Engineer: The target is the H15 domain of maize Single myb histone 3: TPPKYGAMIMEALSELNQPNGSDIDAIFDFIKQRHVVQSTFRRFLPSKLRRLADSNKIEKVDNFYRLPD

The starting antibody Fv, numbered sequentially along each chain, is: VH: EVQLVESGGGLVQPGGSLRLSCAASGFTFSRSAINWVRQAPGKGLEWVGEIDSEKHDYTTHYAESVKGRFTISRDDSKNSLYLQMNSLKTEDTAVYYCARMGADGYDSSRDVIYKDPWGQGTTVTVSS VL: DIVMTQTPLSLSVTPGQPASISCKSSQSLLFDDDVVLLNWVLQKPGQSPQRLIYEDSYRNSGVPDRFSGSGSGTDFTLKISRVEAEDVGVYYCMQELETDTFGQGTKLEIK

Analyst: All structures and binding effects here are computed predictions, not laboratory measurements.

Engineer: The first step puts tyrosine in place of light Phe31, in CDR-L1. How does it fare?

Analyst: It comes out behind the starting design in the prediction, so phenylalanine stays. That ring rests against target Tyr5, Thr40 and Phe41, while tyrosine keeps Tyr5 but trades the other two for Phe44. The added hydroxyl may fit poorly in this largely aromatic patch.

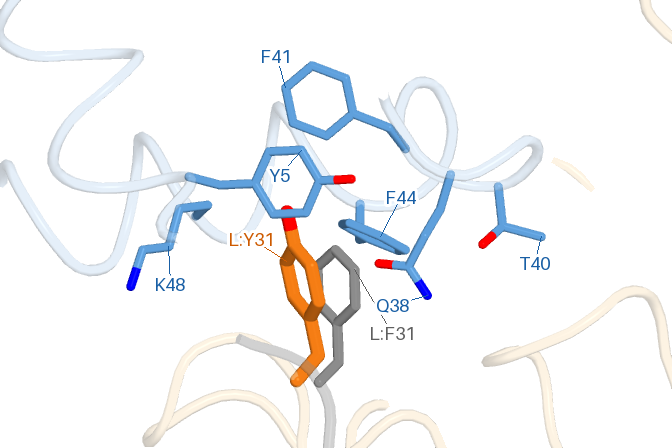
Tyrosine in place of light Phe31 near target Tyr5, Phe41 and Phe44, with the old side chain gray, the new one orange and target residues blue. Here and below, any dashes link polar atoms that lie close in one sampled model; some don't hold up in repeat predictions, and the text doesn't count them.

Engineer: What about histidine in place of heavy Tyr106, in CDR-H3?

Analyst: That probably comes out behind in the prediction, and is not kept. Tyrosine lies against target Pro46 and Arg50, whereas histidine hydrogen bonds to target Asp25. The polar contact may not repay the loss of the larger ring's packing.

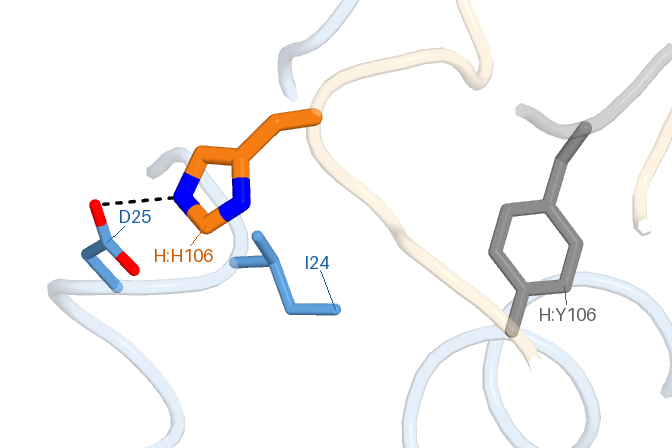
Histidine in place of heavy Tyr106 near target Ile24 and Asp25, with the old binder overlaid on the new pose.

Engineer: And methionine in place of heavy His56, in CDR-H2?

Analyst: Methionine comes out ahead in the prediction and joins the running best. It retains histidine's contacts with target Phe28 and Arg42 and also reaches Val37 and Ser39. A flexible, nonpolar chain seems to follow this partly hydrophobic surface better than a polar ring.

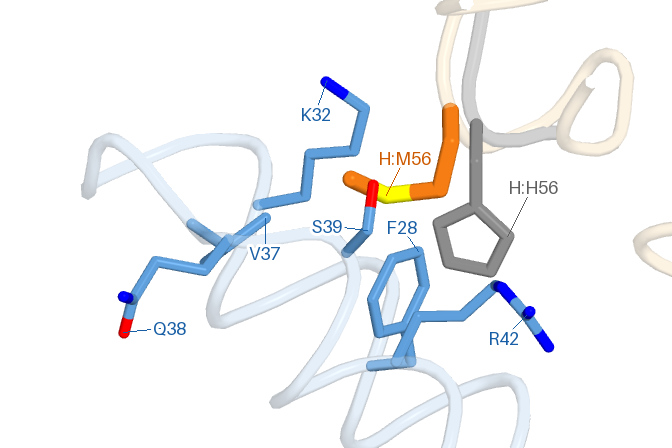
Methionine in place of heavy His56 near target Phe28, Val37, Ser39 and Arg42, with the old binder overlaid on the new pose.

Engineer: Next is glutamate in place of heavy Arg110, in CDR-H3, with arginine in place of light Leu37, in CDR-L1.

Analyst: In the prediction the pair comes out behind, and both are dropped. Heavy Arg110 only grazes target Arg50 and Lys60, and glutamate finds no stable partner. Light Arg37 keeps leucine's contact with target Phe44 and hydrogen bonds to Ser47, but the binder shifts and loses a salt bridge to target Lys32. Either replacement could be responsible.

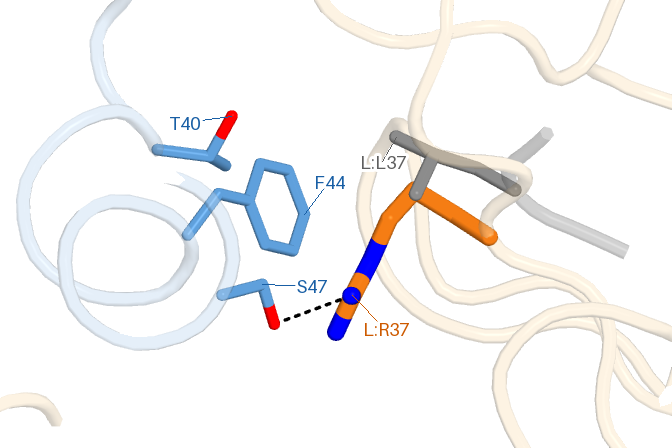
Arginine in place of light Leu37, beside target Thr40, Phe44 and Ser47.

Engineer: How about aspartate in place of heavy Ser109, in CDR-H3, with phenylalanine in place of light Leu37?

Analyst: The running best stays, as this comes out behind in the prediction. Aspartate loses serine's faint contact with target Lys60. Phenylalanine touches target Thr40 and Arg43 as well as Phe44, but light Asp32 loses its salt bridge to target Lys48 and its hydrogen bond to the Gly6 backbone. Those losses may outweigh the extra packing.

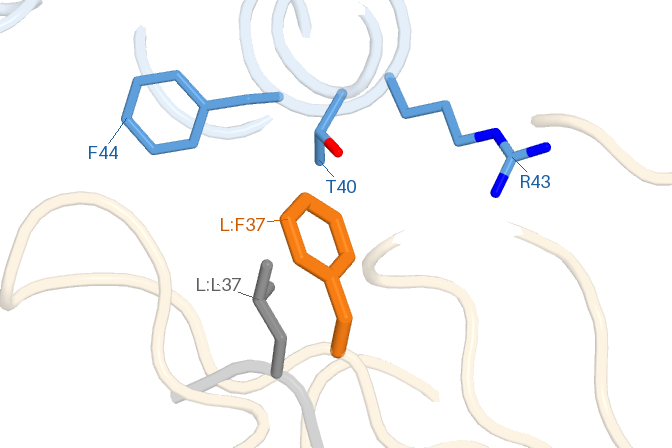
Phenylalanine in place of light Leu37, beside target Thr40, Arg43 and Phe44.

Engineer: What does leucine in place of heavy Tyr106 do, together with methionine in place of light Leu37?

Analyst: They come out behind in the prediction and are set aside. The tyrosine, which touches target Ile24 in the running best, gives way to a leucine against target Pro46, Arg50, Lys60 and Tyr65. Methionine still meets target Phe44, but light Glu96 no longer does, and heavy Met56 leaves target Arg42. Wider contact at one position need not help the whole interface.

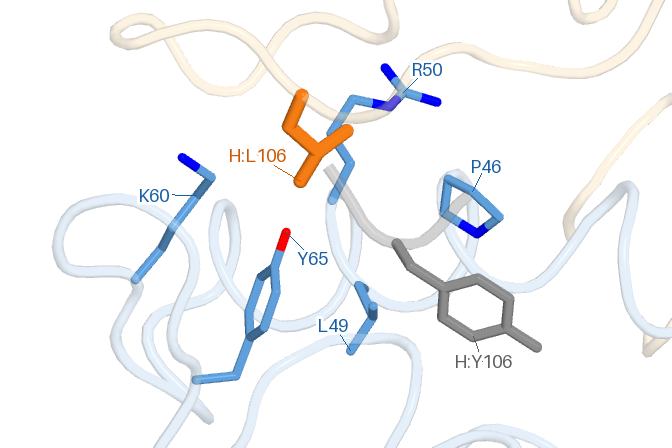
Leucine in place of heavy Tyr106 near target Pro46, Arg50, Lys60 and Tyr65, with the old binder overlaid on the new pose.

Engineer: And glutamate in place of light Asp34, in CDR-L1?

Analyst: This step comes out behind in the prediction, leaving the running best unchanged. Either acid pairs with target Lys48, but with glutamate, light Val35 loses target Arg51 and light Asp32 loses its bond to the target Gly6 backbone. In this setting, the longer chain may unsettle its neighbours.

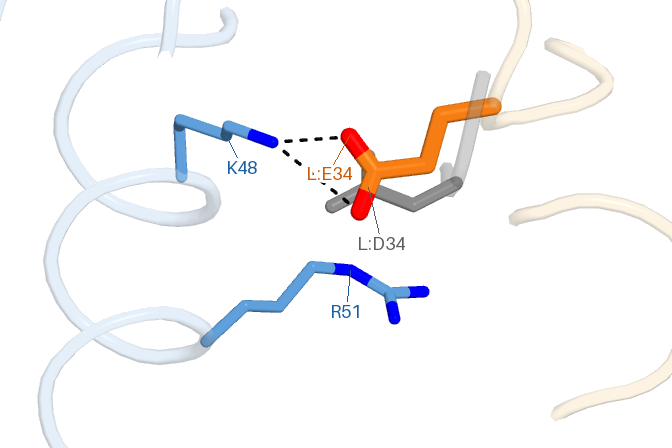
Glutamate in place of light Asp34, with target Lys48 and Arg51.

Engineer: What happens with histidine in place of heavy Lys55, in CDR-H2?

Analyst: It comes out ahead in the prediction and is carried forward. Lysine touches target Phe28 and forms a salt bridge with Asp29. Histidine gives up that bridge but keeps Phe28, leans on target Arg42, hydrogen bonds to Asp25 and bonds through its own backbone to Lys32. A ring that both packs and hydrogen bonds appears to suit this mixed surface. Target Arg43 also exchanges light Asp100 for heavy Asp52 as a salt bridge partner.

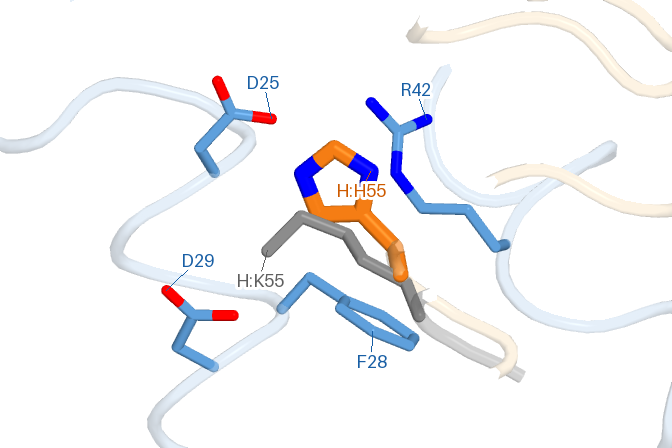
Histidine in place of heavy Lys55, among target Asp25, Phe28, Asp29 and Arg42.

Engineer: Now leucine in place of light Thr99, in CDR-L3?

Analyst: The two come out about level in the prediction, and threonine remains. Neither residue holds a lasting contact with the target, which may be why the change in polarity matters little.

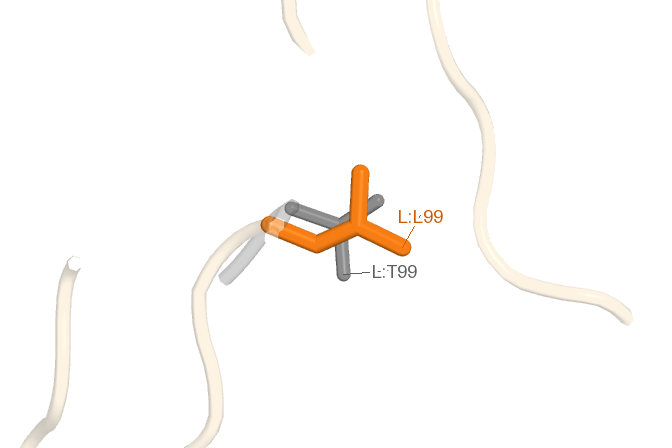
Leucine in place of light Thr99, with no target residue near enough to draw.

Engineer: Take asparagine in place of heavy Arg110, plus histidine in place of light Glu55, in CDR-L2.

Analyst: Together they come out far behind in the prediction, so neither is kept. Heavy position 110 only brushes the target before and after. Histidine preserves glutamate's hydrogen bond to target Ser47 but loses the salt bridge to Arg51, and the binder moves. Removing an acid from this basic helix's reach is a plausible cause, though the step does not isolate it.

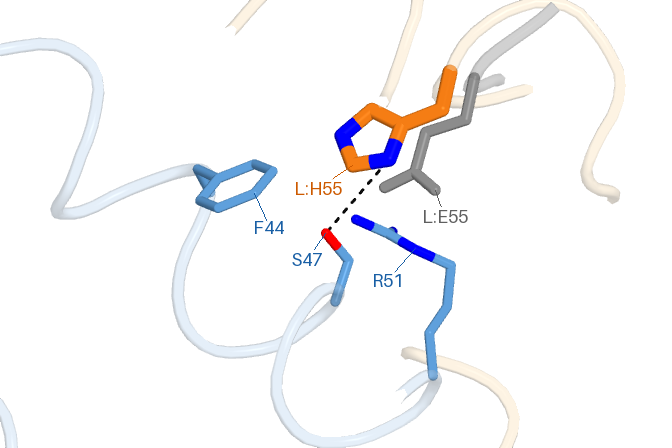
Histidine in place of light Glu55, near target Phe44, Ser47 and Arg51.

Engineer: What of isoleucine in place of heavy Asp104, in CDR-H3?

Analyst: In the prediction it comes out ahead, giving a new running best. Neither side chain steadily engages the target. Light Asp34 gains packing against target Arg51, but the contacts do not really explain the result.

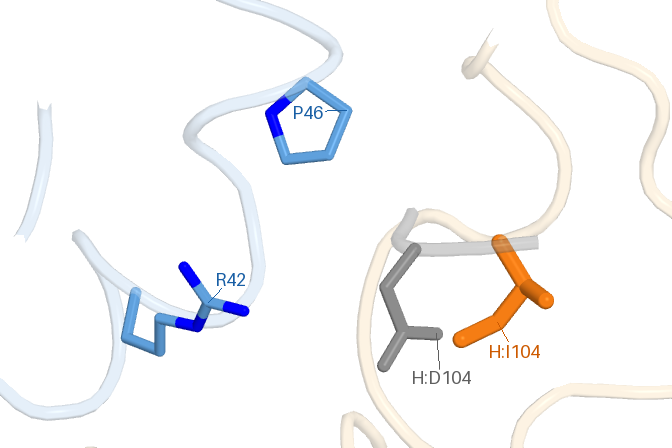
Isoleucine in place of heavy Asp104, with target Arg42 and Pro46.

Engineer: Then asparagine in place of heavy Arg31, in CDR-H1, with alanine in place of heavy Val112, in CDR-H3?

Analyst: That comes out roughly even in the prediction and is not adopted. Arginine pairs with target Asp25 but sits near the like charge of Arg42, while asparagine merely skims Arg42. Losing an attraction and a repulsion may cancel out. Heavy position 112 has no stable contact either way.

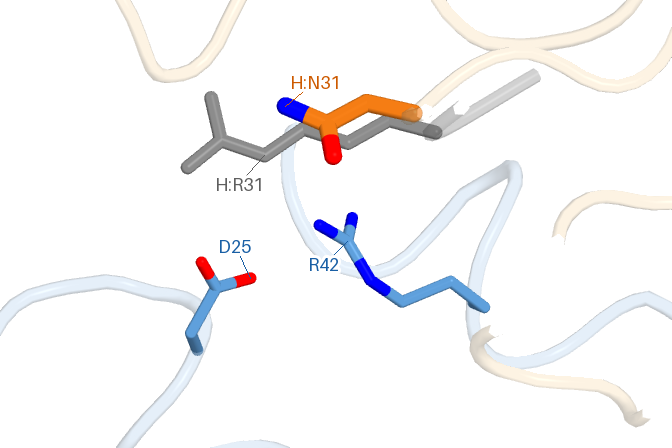
Asparagine in place of heavy Arg31, near target Asp25 and Arg42.

Engineer: How does asparagine in place of heavy Asp57, in CDR-H2, fare alongside isoleucine in place of light Val35, in CDR-L1?

Analyst: The combination comes out behind in the prediction, and the running best holds. Isoleucine extends valine's contact with target Arg51 to Ser47 and Lys48. Neutral asparagine, however, loses the salt bridge to target Lys32, and heavy His55 lets go of target Phe28 and Lys32. The cost may lie in that heavy loop.

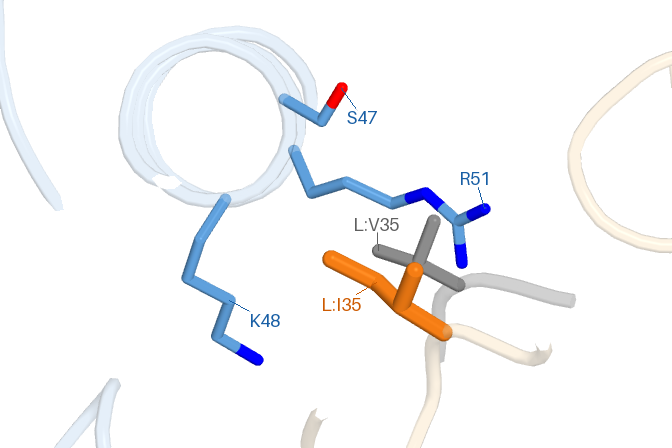
Isoleucine in place of light Val35, beside target Ser47, Lys48 and Arg51.

Engineer: And tryptophan in place of heavy Met101, in CDR-H3?

Analyst: Tryptophan comes out far behind in the prediction, so methionine stays. Methionine lies against target Arg43, whereas tryptophan makes no steady contact. Heavy Ala33 also loses that arginine, and heavy Asp52 its hydrogen bond to target Ser39. The rigid ring is probably too bulky for this space.

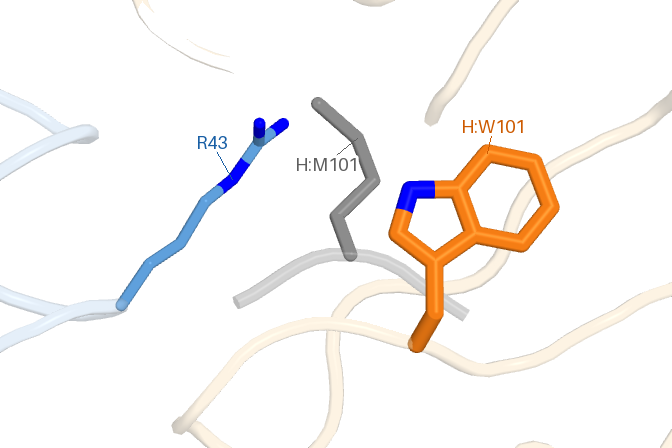
Tryptophan in place of heavy Met101, with target Arg43.

Engineer: What about aspartate in place of light Val35 and tyrosine in place of light Leu37?

Analyst: These come out behind by a wide margin in the prediction and are discarded. Where valine only touches target Arg51, aspartate forms salt bridges with both Lys48 and Arg51. Tyrosine keeps target Phe44 and adds a hydrogen bond to Ser47. Yet the binder repositions, and target Arg43 loses heavy Ala33 and Glu50. The local gains may come at the expense of the heavy chain's fit.

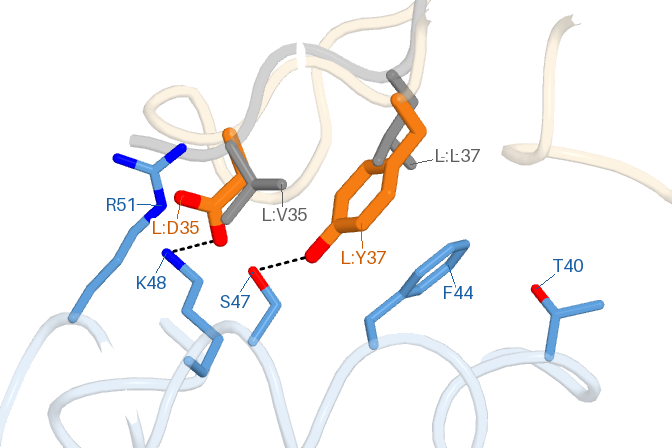
Aspartate in place of light Val35 and tyrosine in place of light Leu37, near target Phe44, Ser47, Lys48 and Arg51.

Engineer: And glutamate in place of light Asp34, with isoleucine in place of light Val35?

Analyst: This pair comes out ahead in the prediction, and both are kept. Glutamate retains the salt bridge to target Lys48 and contact with Arg51, though a backbone hydrogen bond to Arg51 goes. Isoleucine again adds target Ser47 and Lys48 to valine's contact with Arg51. Each appears in an earlier losing step, glutamate alone and isoleucine with heavy Asn57. Isoleucine may supply the packing that valine loses beside glutamate, but the heavy chain has also changed since that step, so neither earns sole credit.

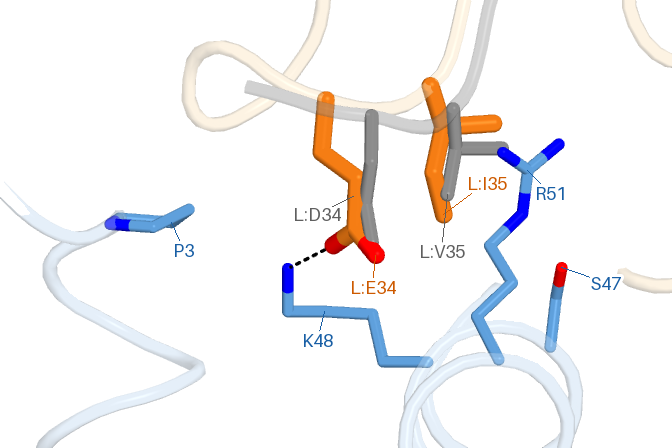
Glutamate in place of light Asp34 and isoleucine in place of light Val35, near target Ser47, Lys48 and Arg51.

Engineer: Which design is best overall?

Analyst: The one carrying heavy His55, Met56 and Ile104 with light Glu34 and Ile35. It comes out far ahead of the start in the prediction, with a confidently modelled interface: VH: EVQLVESGGGLVQPGGSLRLSCAASGFTFSRSAINWVRQAPGKGLEWVGEIDSEHMDYTTHYAESVKGRFTISRDDSKNSLYLQMNSLKTEDTAVYYCARMGAIGYDSSRDVIYKDPWGQGTTVTVSS VL: DIVMTQTPLSLSVTPGQPASISCKSSQSLLFDDEIVLLNWVLQKPGQSPQRLIYEDSYRNSGVPDRFSGSGSGTDFTLKISRVEAEDVGVYYCMQELETDTFGQGTKLEIK

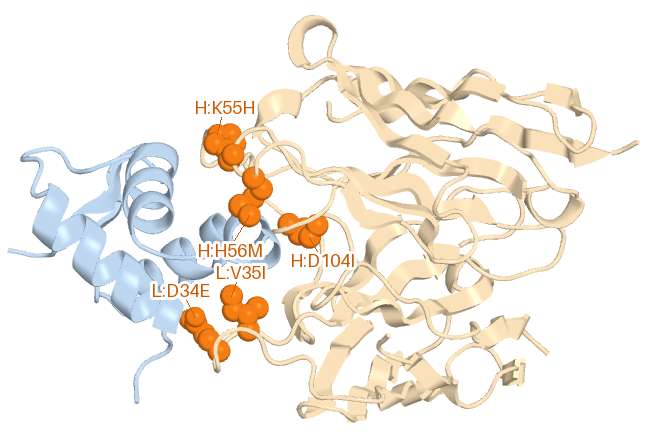
The whole final complex, with the target pale blue, the binder pale orange and side chains that differ from the start as orange spheres.

Engineer: So what does this target want from a binder?

Analyst: The predictions favor acids facing its basic residues: light Asp32 and Glu34 at target Lys48, light Glu55 at target Arg50 and Arg51, heavy Glu50 and Asp52 at target Arg43, and heavy Asp57 at target Lys32.

Between those charges, they favor closely fitted packing. On the light chain, that means Phe31 against target Tyr5 and Phe41, Leu37 against target Phe44, and Ile35, alongside Glu34, against target Lys48 and Arg51. On the heavy chain, it means a hydrogen-bonding ring at 55 and flexible methionine at 56, both on target Phe28, with slender Met101 at target Arg43 and probably tyrosine at 106. Heavy Ile104 is favored without a clear reason.

They disfavor tyrosine at light 31 and tryptophan at heavy 101. Steps that remove the acid at light 55 or heavy 57, or replace light Leu37, also fall behind, though each includes a second replacement. Above all, the predictions argue against gaining a local contact at the cost of established ones elsewhere.